The target is a LicD family protein, with this sequence: MKWIMRIFVLLAIVGGAFYYMKSGNGYYLTKQYYVKVTTDSKVENEKLSNGEVLTYHVYDEKVYDKKGEERELKISLQNELEKNQYYLIDWEDRRGIVSKIAKVNQAKIDKGILDKLNANS

The starting minibinder is: LFEYLFDKEFLRFQKMLLFFLEYFGGGPPEEPPQNVILALEFRREFPGEEGDAVLRAAIEAYRRRQ

Predicted structure:
């Protein structure tokens, strides 16, 4: 039956893709960045077809890796971050999300990176 | 065989399942919880009832964790 063939092909494709993603080849690789929250979040609203509204917070911030290299990221979160607070984030490029976030004491940030973070205020 | 692979509706369904697997098969980060953000991206790629259903489910799961 043609539907049996479709199911078999679908299972092979999905199974192969799942195996590749889980093989530990770095598919969900993250990179660490320092960020200082300098602005209020932009509140975004997304309306679903049933009338339900999603509200979330967007930060457009300049972030710095451990080498001091600058990158601009658009960070979307369910909750606001503390303004003028330093964070160390794990950024996942594949999915465009923050996979880990923690407050960081400014005394533990390399002075060169800290100066760059404060200059963007 | 190729006719089955190039059926427009079947190809859309395959793409949707592969996208869903990519976005949710690796597991959501728990701190911060990002399931809603991932579901939003899924809905942008697959607008309609399928995308809305995924986003609604993610929103409800997030609300329960509050």
């Amino acid at each position: 039956m043609k539907w049996i063939m479709r199911i078999f092909v679908l299972l092979a494709i999905v199974g192969g893709a799942f195996y590749y993603m889980k093989s530990g080849n770095g598919y969900y690789l993250t990179k660490q960045y320092y960020v200082k929250v300098t602005t209020d979040s932009k509140v975004e609203n997304e309306k679903l077809s049933n009338g339900e509204v999603l509200t979330y917070h967007v930060y457009d911030e300049k972030v710095y890796d451990k080498k001091g290299e600058e990158r601009e990221l658009k960070i979307s979160l369910q909750n606001e971050l503390e303004k003028n607070q330093y964070y160390l984030i794990d950024w996942e490029d594949r999915r465009g999300i923050v996979s880990k976030i923690a407050k960081v004491n400014q005394a533990k940030i390399d002075k060169g990176i800290l100066d760059k973070l404060n200059a963007n205020s | 065989l190729f006719e089955y692979l190039f059926d427009k509706e079947f190809l859309r369904f395959q793409k949707m399942l592969l996208f869903f697997l990519e976005y949710f098969g690796g597991g959501p980060p728990e701190e911060p919880p990002q399931n809603v953000i991932l579901a939003l991206e899924f809905r942008r790629e697959f607008p309609g009832e399928e995308g809305d259903a995924v986003l609604r489910a993610a929103i409800e799961a997030y609300r329960r964790r509050q």

All structures and binding outcomes below are computed, and none has been measured.

## Round 1: L18K

Leu18, in the binder's first helix, rests against target Ile13 and Val14. Engineered into the starting design, our first reference, L18K is predicted to loosen binding. The variant has no reliable modelled pose, but a likely reason is that a charged lysine suits this hydrophobic patch poorly. Leu18 stays.

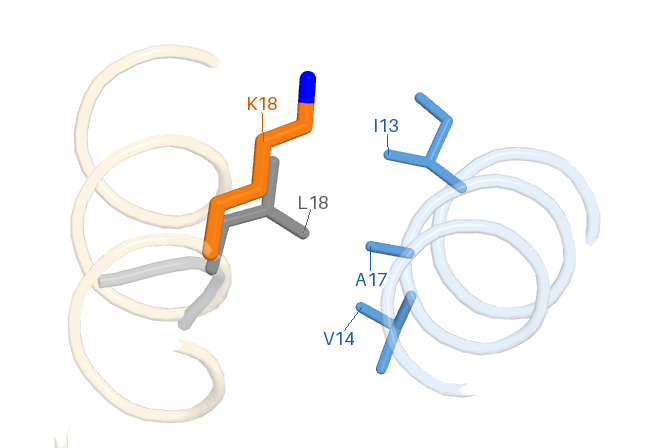
L18K laid onto the reference pose, with the old side chain gray, the new one orange, and target Ile13, Val14 and Ala17 blue. In every panel, a dashed line is a polar contact in that particular model; a bond that most other predictions lack is treated as absent in the text.

## Round 2: P33D

Pro33, early in the binder's second helix, only grazes target Gln78. Swapping in P33D is expected to give a stronger binder. Asp33 lies against Gln78 and hydrogen bonds to its backbone, which a proline side chain cannot do. Nearby, binder Glu30 and Glu31 gain backbone hydrogen bonds with target Ser99, so a better seated loop may contribute too. This becomes the reference.

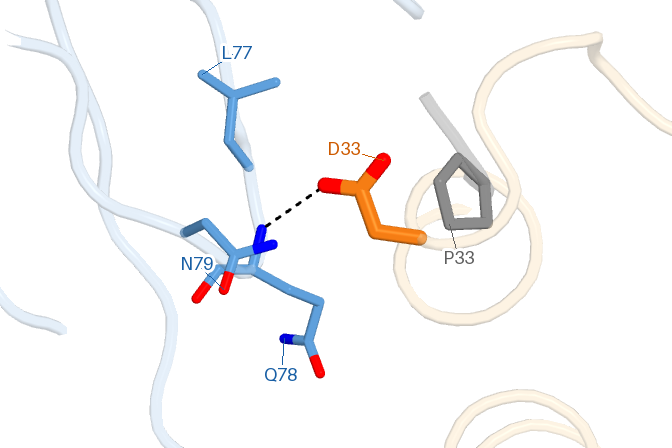
P33D beside target Leu77, Gln78 and Asn79.

## Round 3: Q34F and L40Y

In the second helix, binder Gln34 hydrogen bonds to the backbone of target Ser76 and Val98, while Leu40 sits against target Glu46 and Tyr56. The predicted effect of Q34F with L40Y is strongly negative. The variant cannot be placed with confidence. Phenylalanine cannot replace glutamine's hydrogen bonds, and tyrosine may be too bulky, so either could be responsible. Neither is kept.

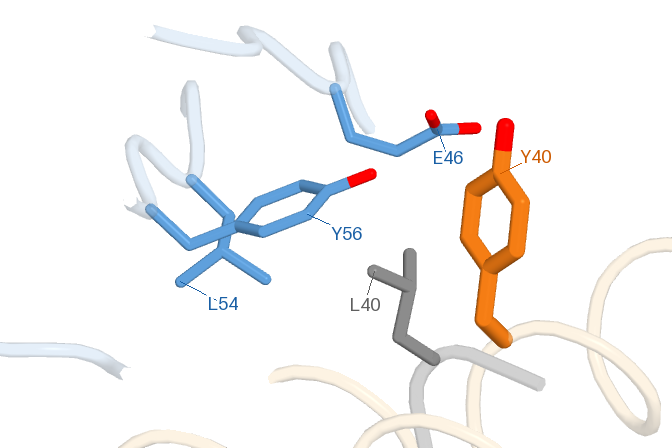
L40Y laid onto the reference pose, with target Glu46, Leu54 and Tyr56.

## Round 4: D52Q

Asp52, in the binder's third helix, hydrogen bonds to the side chain and backbone of target Ser49. The D52Q variant is predicted to bind about as well as the reference. Gln52 loses the bond to the backbone but keeps the one to the side chain and rests against the serine, which seems sufficient. The reference stands.

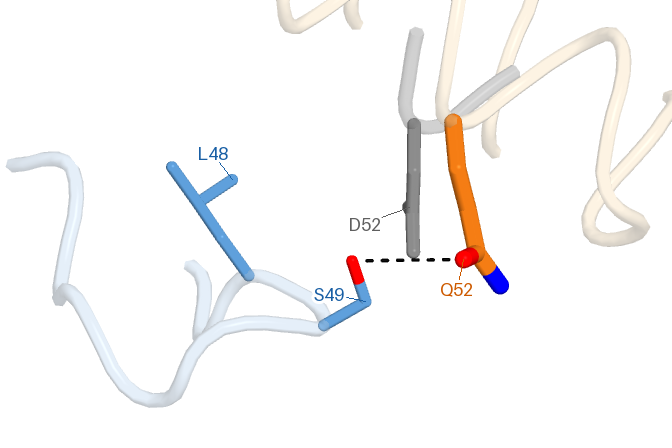
D52Q next to target Leu48 and Ser49.

## Round 5: E22D and R63E

Binder Glu22, in the first helix, hydrogen bonds to target Tyr27 and forms a salt bridge with Arg94. Binder Arg63, in the third, pairs with target Glu52. There is reason to expect that E22D with R63E makes binding neither stronger nor weaker. Asp22 keeps the same contacts, while Glu63 puts a like charge near Glu52, suggesting that the lost bridge matters little. Neither change is carried forward.

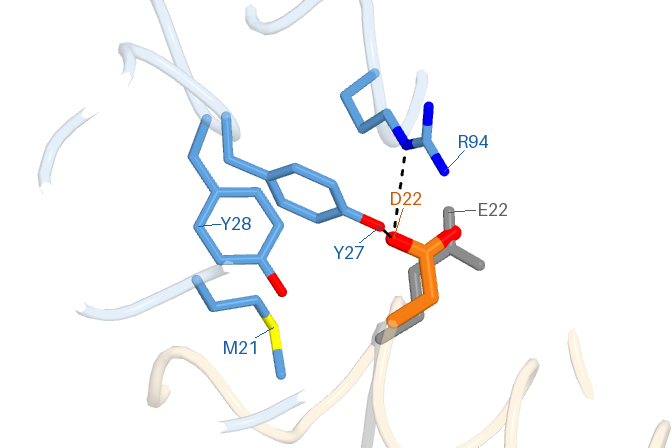
E22D among target Met21, Tyr27, Tyr28 and Arg94.

## Round 6: Q34F and L40M

These changes again replace binder Gln34, which bonds to the target backbone, and Leu40, which touches target Glu46 and Tyr56. Built into the reference, Q34F and L40M are predicted to weaken binding. Again no dependable pose emerges. The drop is smaller than in round 3, so flexible methionine may fit better than tyrosine. The shared Q34F is a suspect, though not isolated, and both changes are dropped.

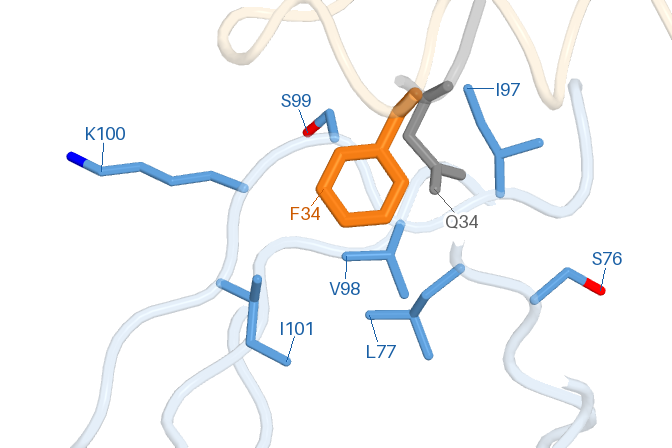
Q34F near target Ser76, Leu77 and the stretch from Ile97 to Ile101.

## Round 7: Q14M and L21W

On the binder's first helix, Gln14 touches target Ile13, and Leu21 meets target Ala17, Phe18 and Met21. Swapping in Q14M and L21W is predicted to leave an about equally good binder. Met14 stays on Ile13, while Trp21 gives up Phe18 and gains a backbone hydrogen bond to target Tyr27. The extra bulk seems merely to trade contacts, and the reference is unchanged.

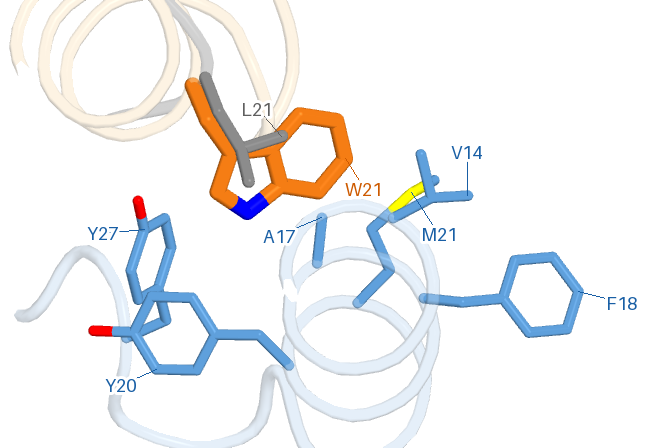
L21W with target Val14, Ala17, Phe18, Met21 and Tyr27.

## Round 8: G25R and D52M

Binder Gly25, in the loop after the first helix, brushes target Met21, Lys22 and Tyr28, and Asp52 bonds to target Ser49. The computed effect of G25R with D52M is negative. Arg25 reaches target Tyr20, and Met52 lies on target Leu48 and Ser49 without hydrogen bonding. Losing those bonds or glycine's backbone freedom could explain the result. Both changes are discarded.

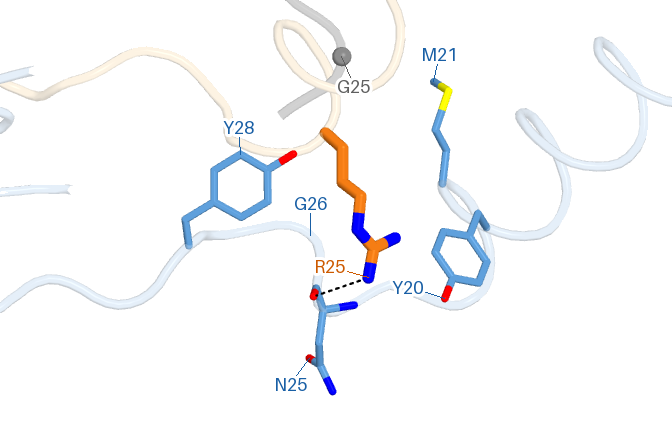
G25R near target Tyr20, Met21 and Tyr28.

## Round 9: Q14I and E22F

Binder Gln14 contacts target Ile13, and Glu22 engages target Tyr27, Tyr28 and Arg94. The variant with Q14I and E22F is modelled as a stronger binder than the reference. Ile14 offers Ile13 a hydrophobic partner, whereas Phe22 only skims target Arg94 and Arg95. Binder Leu5 and Phe6 also gain contacts with the target helix. A better fit along that helix may outweigh the lost polar bonds, though neither change is isolated. Both enter the reference.

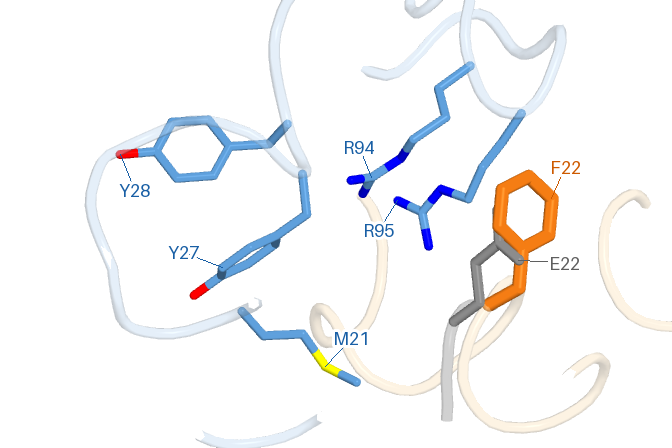
E22F with target Tyr27, Tyr28, Arg94 and Arg95.

## Round 10: R43L

Arg43, in the binder's second helix, forms a salt bridge with target Glu46 and hydrogen bonds to the backbone of Lys47. There is reason to expect that R43L makes binding much weaker. Leu43 still touches Glu46 but can make neither polar interaction, and binder Arg44 loses its own bridge to Glu46. This acidic spot probably needs a positive partner, so Arg43 stays.

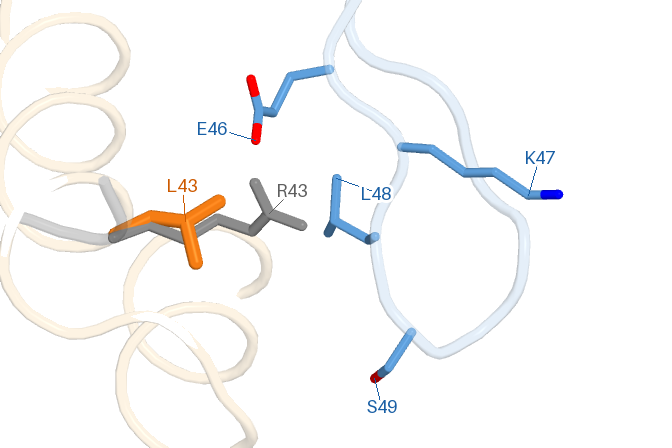
R43L facing target Glu46, Lys47, Leu48 and Ser49.

## Round 11: L5M and E31Y

In the binder's loops, Leu5 contacts target Met5 and Arg6, and Glu31 runs along target Ser99, Lys100 and Ile101. Engineered into the reference, L5M and E31Y loosen predicted binding. The new methionine lacks the backbone bond to Arg6. Tyr31 reaches target Leu77 but loses glutamate's hydrogen bond to the Ile101 backbone. Either loss could matter, and neither change is kept.

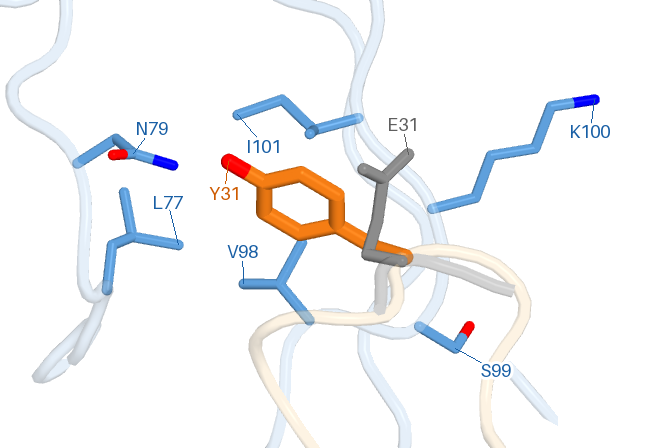
E31Y beside target Leu77, Ser99, Lys100 and Ile101.

## Round 12: E31P and D52E

Binder Glu31 pairs backbone to backbone with target Ser99, and Asp52 bonds to target Ser49. Swapping in E31P and D52E is expected to leave a weaker binder. Glu52 retains the Ser49 bonds, but Pro31 bonds to neither Ser99 nor Ile101. Proline, with no backbone NH or polar side chain, is the likelier cause. The reference stands.

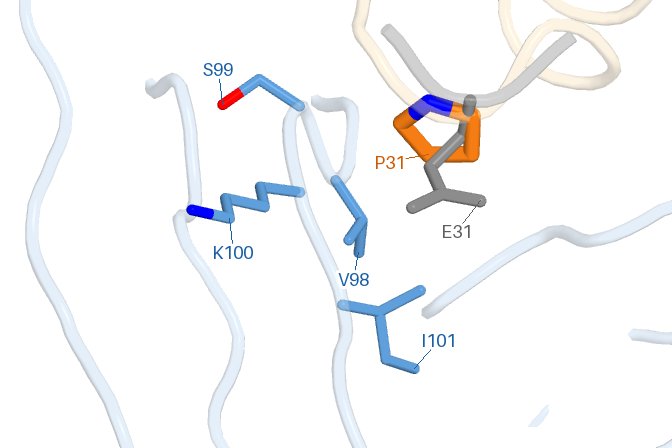
E31P along target Val98 to Ile101.

## Round 13: P29D and L40F

Binder Pro29, a loop residue, rests on target Ile97 and Ser99, and Leu40 on target Glu46, Leu54 and Tyr56. The predicted effect of P29D with L40F is strongly negative. Asp29 pairs with target Lys100, while binder Glu30 loses its backbone bond to Ser99. Phe40 adds target Thr55, but binder Val36 loses its packing. A shifted loop, a crowded helix or both may be responsible, and the pair is dropped.

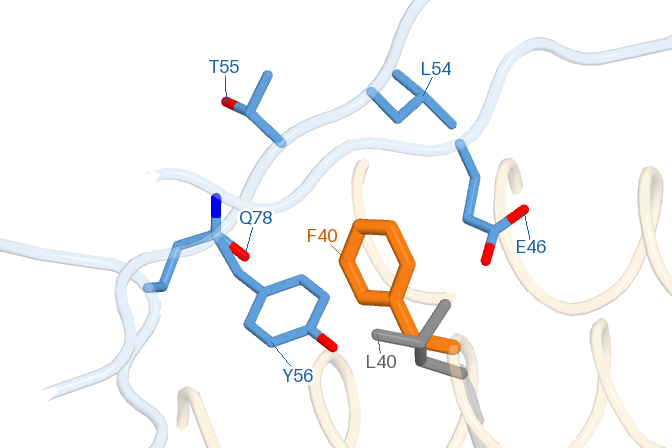
L40F against target Glu46, Leu54, Thr55 and Tyr56.

## Round 14: F22E and G27P

Binder Phe22 hardly reaches target Arg94 and Arg95, and Gly27, in the following loop, only grazes Arg95. The variant with F22E and G27P is a stronger predicted binder than the reference. Glu22 recovers its bonds to target Tyr27, Tyr28 and Arg94. Pro27 leans on Tyr28, bonds through its backbone to Arg95, and may stiffen the loop. Either change could drive the gain, and both join the reference.

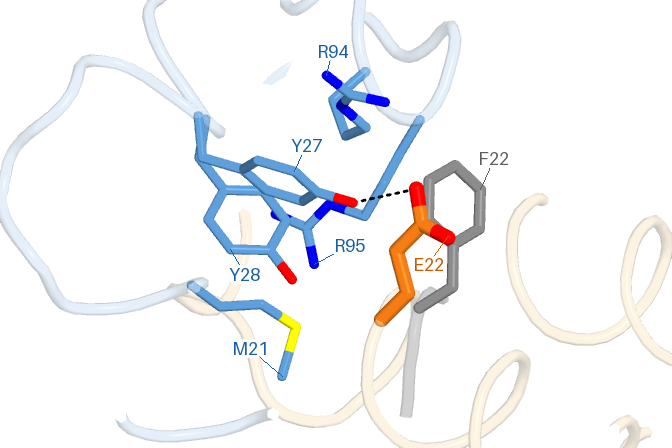
F22E among target Tyr27, Tyr28, Arg94 and Arg95.

## Round 15: D52E

Binder Asp52 still hydrogen bonds to target Ser49. There is reason to expect that D52E leaves binding about the same. Glu52 keeps those bonds and adds contact with target Leu48, so the extra length seems tolerated. That points further to E31P in round 12, although the reference differs. Asp52 stays.

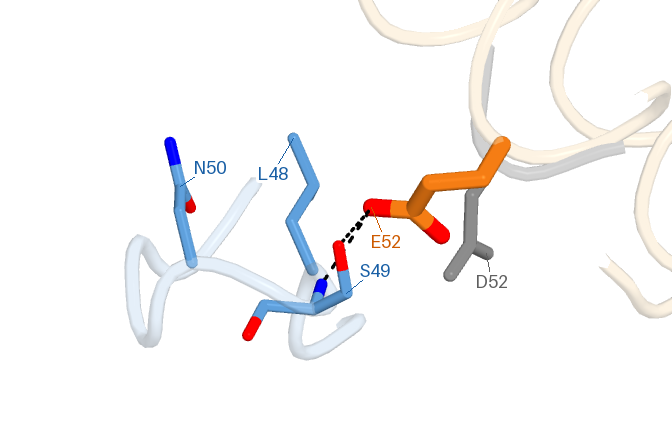
D52E beside target Leu48, Ser49 and Asn50.

## Round 16: L5E and E30I

Binder Leu5 touches target Met5 and Arg6, while Glu30 has a backbone bond with target Ser99 and a salt bridge with Lys100. Introduced into the reference, L5E and E30I are predicted to preserve binding. Glu5 makes no lasting contact, and Ile30 loses the bridge but keeps the backbone bond. Neither original side chain therefore appears essential. The reference is unchanged.

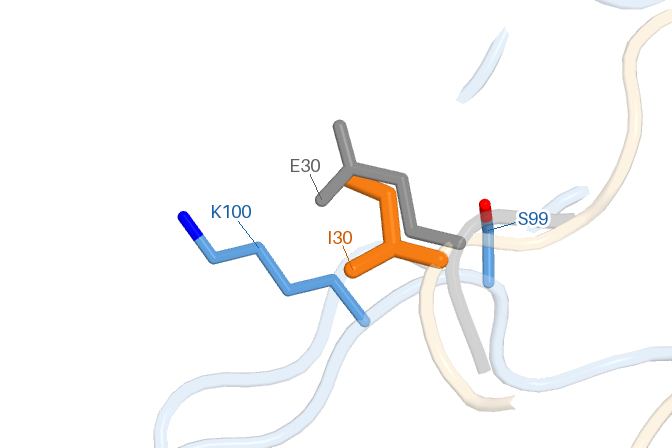
E30I next to target Ser99 and Lys100.

## Round 17: P29T and E31S

Binder Pro29 sits on target Ile97 and Ser99, and Glu31 spans target Ser99 to Ile101. Swapping in P29T and E31S is predicted to give a weaker binder. Thr29 touches only Ser99, and Ser31 keeps only its backbone bond to that residue. Backbone pairing seems to need side chain support here, and neither change is adopted.

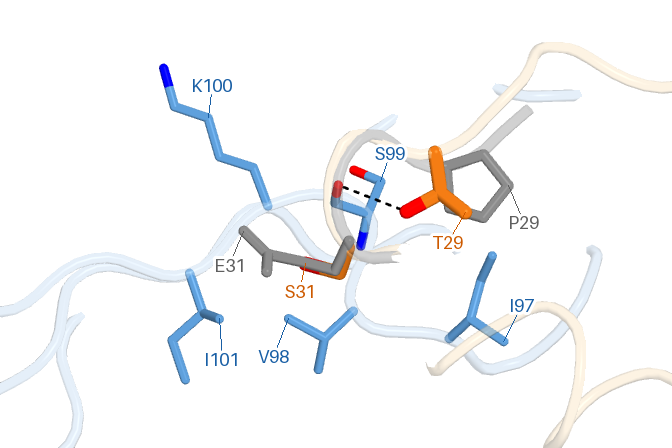
P29T and E31S along target Ile97 to Ile101.

## The best design and what the target wants

The best design is the round 14 variant, predicted to bind far better than the start. It carries Q14I, G27P and P33D, with position 22 back at glutamate.

Its sequence is: LFEYLFDKEFLRFIKMLLFFLEYFGGPPPEEPDQNVILALEFRREFPGEEGDAVLRAAIEAYRRRQ

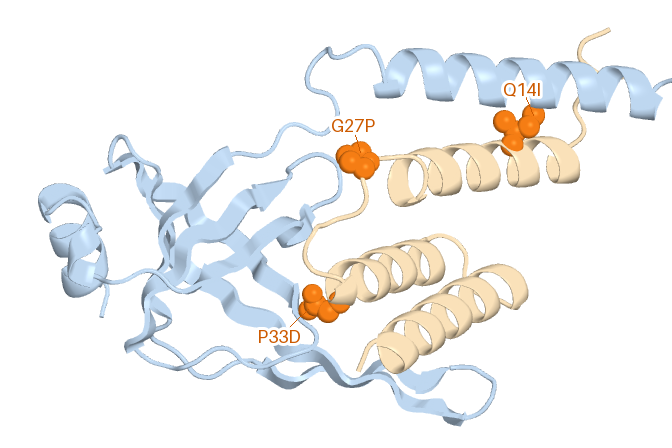
The final complex, with the target pale blue, the binder pale orange, and side chains that differ from the start as orange spheres.

On the binder's first helix, the predictions favor hydrophobic Ile14 and Leu18 facing target Ile13. In the following loop they favor Pro27 against target Tyr28, with Pro29 and Glu31 along the target strand from Ile97 to Ile101. On the second helix they favor Asp33 and Gln34 for hydrogen bonds to the target backbone, a moderately sized Leu40, and a positive Arg43 opposite target Glu46. The evidence is cleanest for binder positions 18, 33 and 43, since the rest comes from paired changes.

Binder position 52 accepts aspartate, glutamate or glutamine, all of which hydrogen bond to target Ser49, and the salt bridges from positions 30 and 63 appear dispensable. The predictions argue against lysine at binder position 18 and against removing the charge at 43. More tentatively, they disfavor aromatic residues at 34 or 40, and replacements at 29 or 31 that give up contacts with the target strand.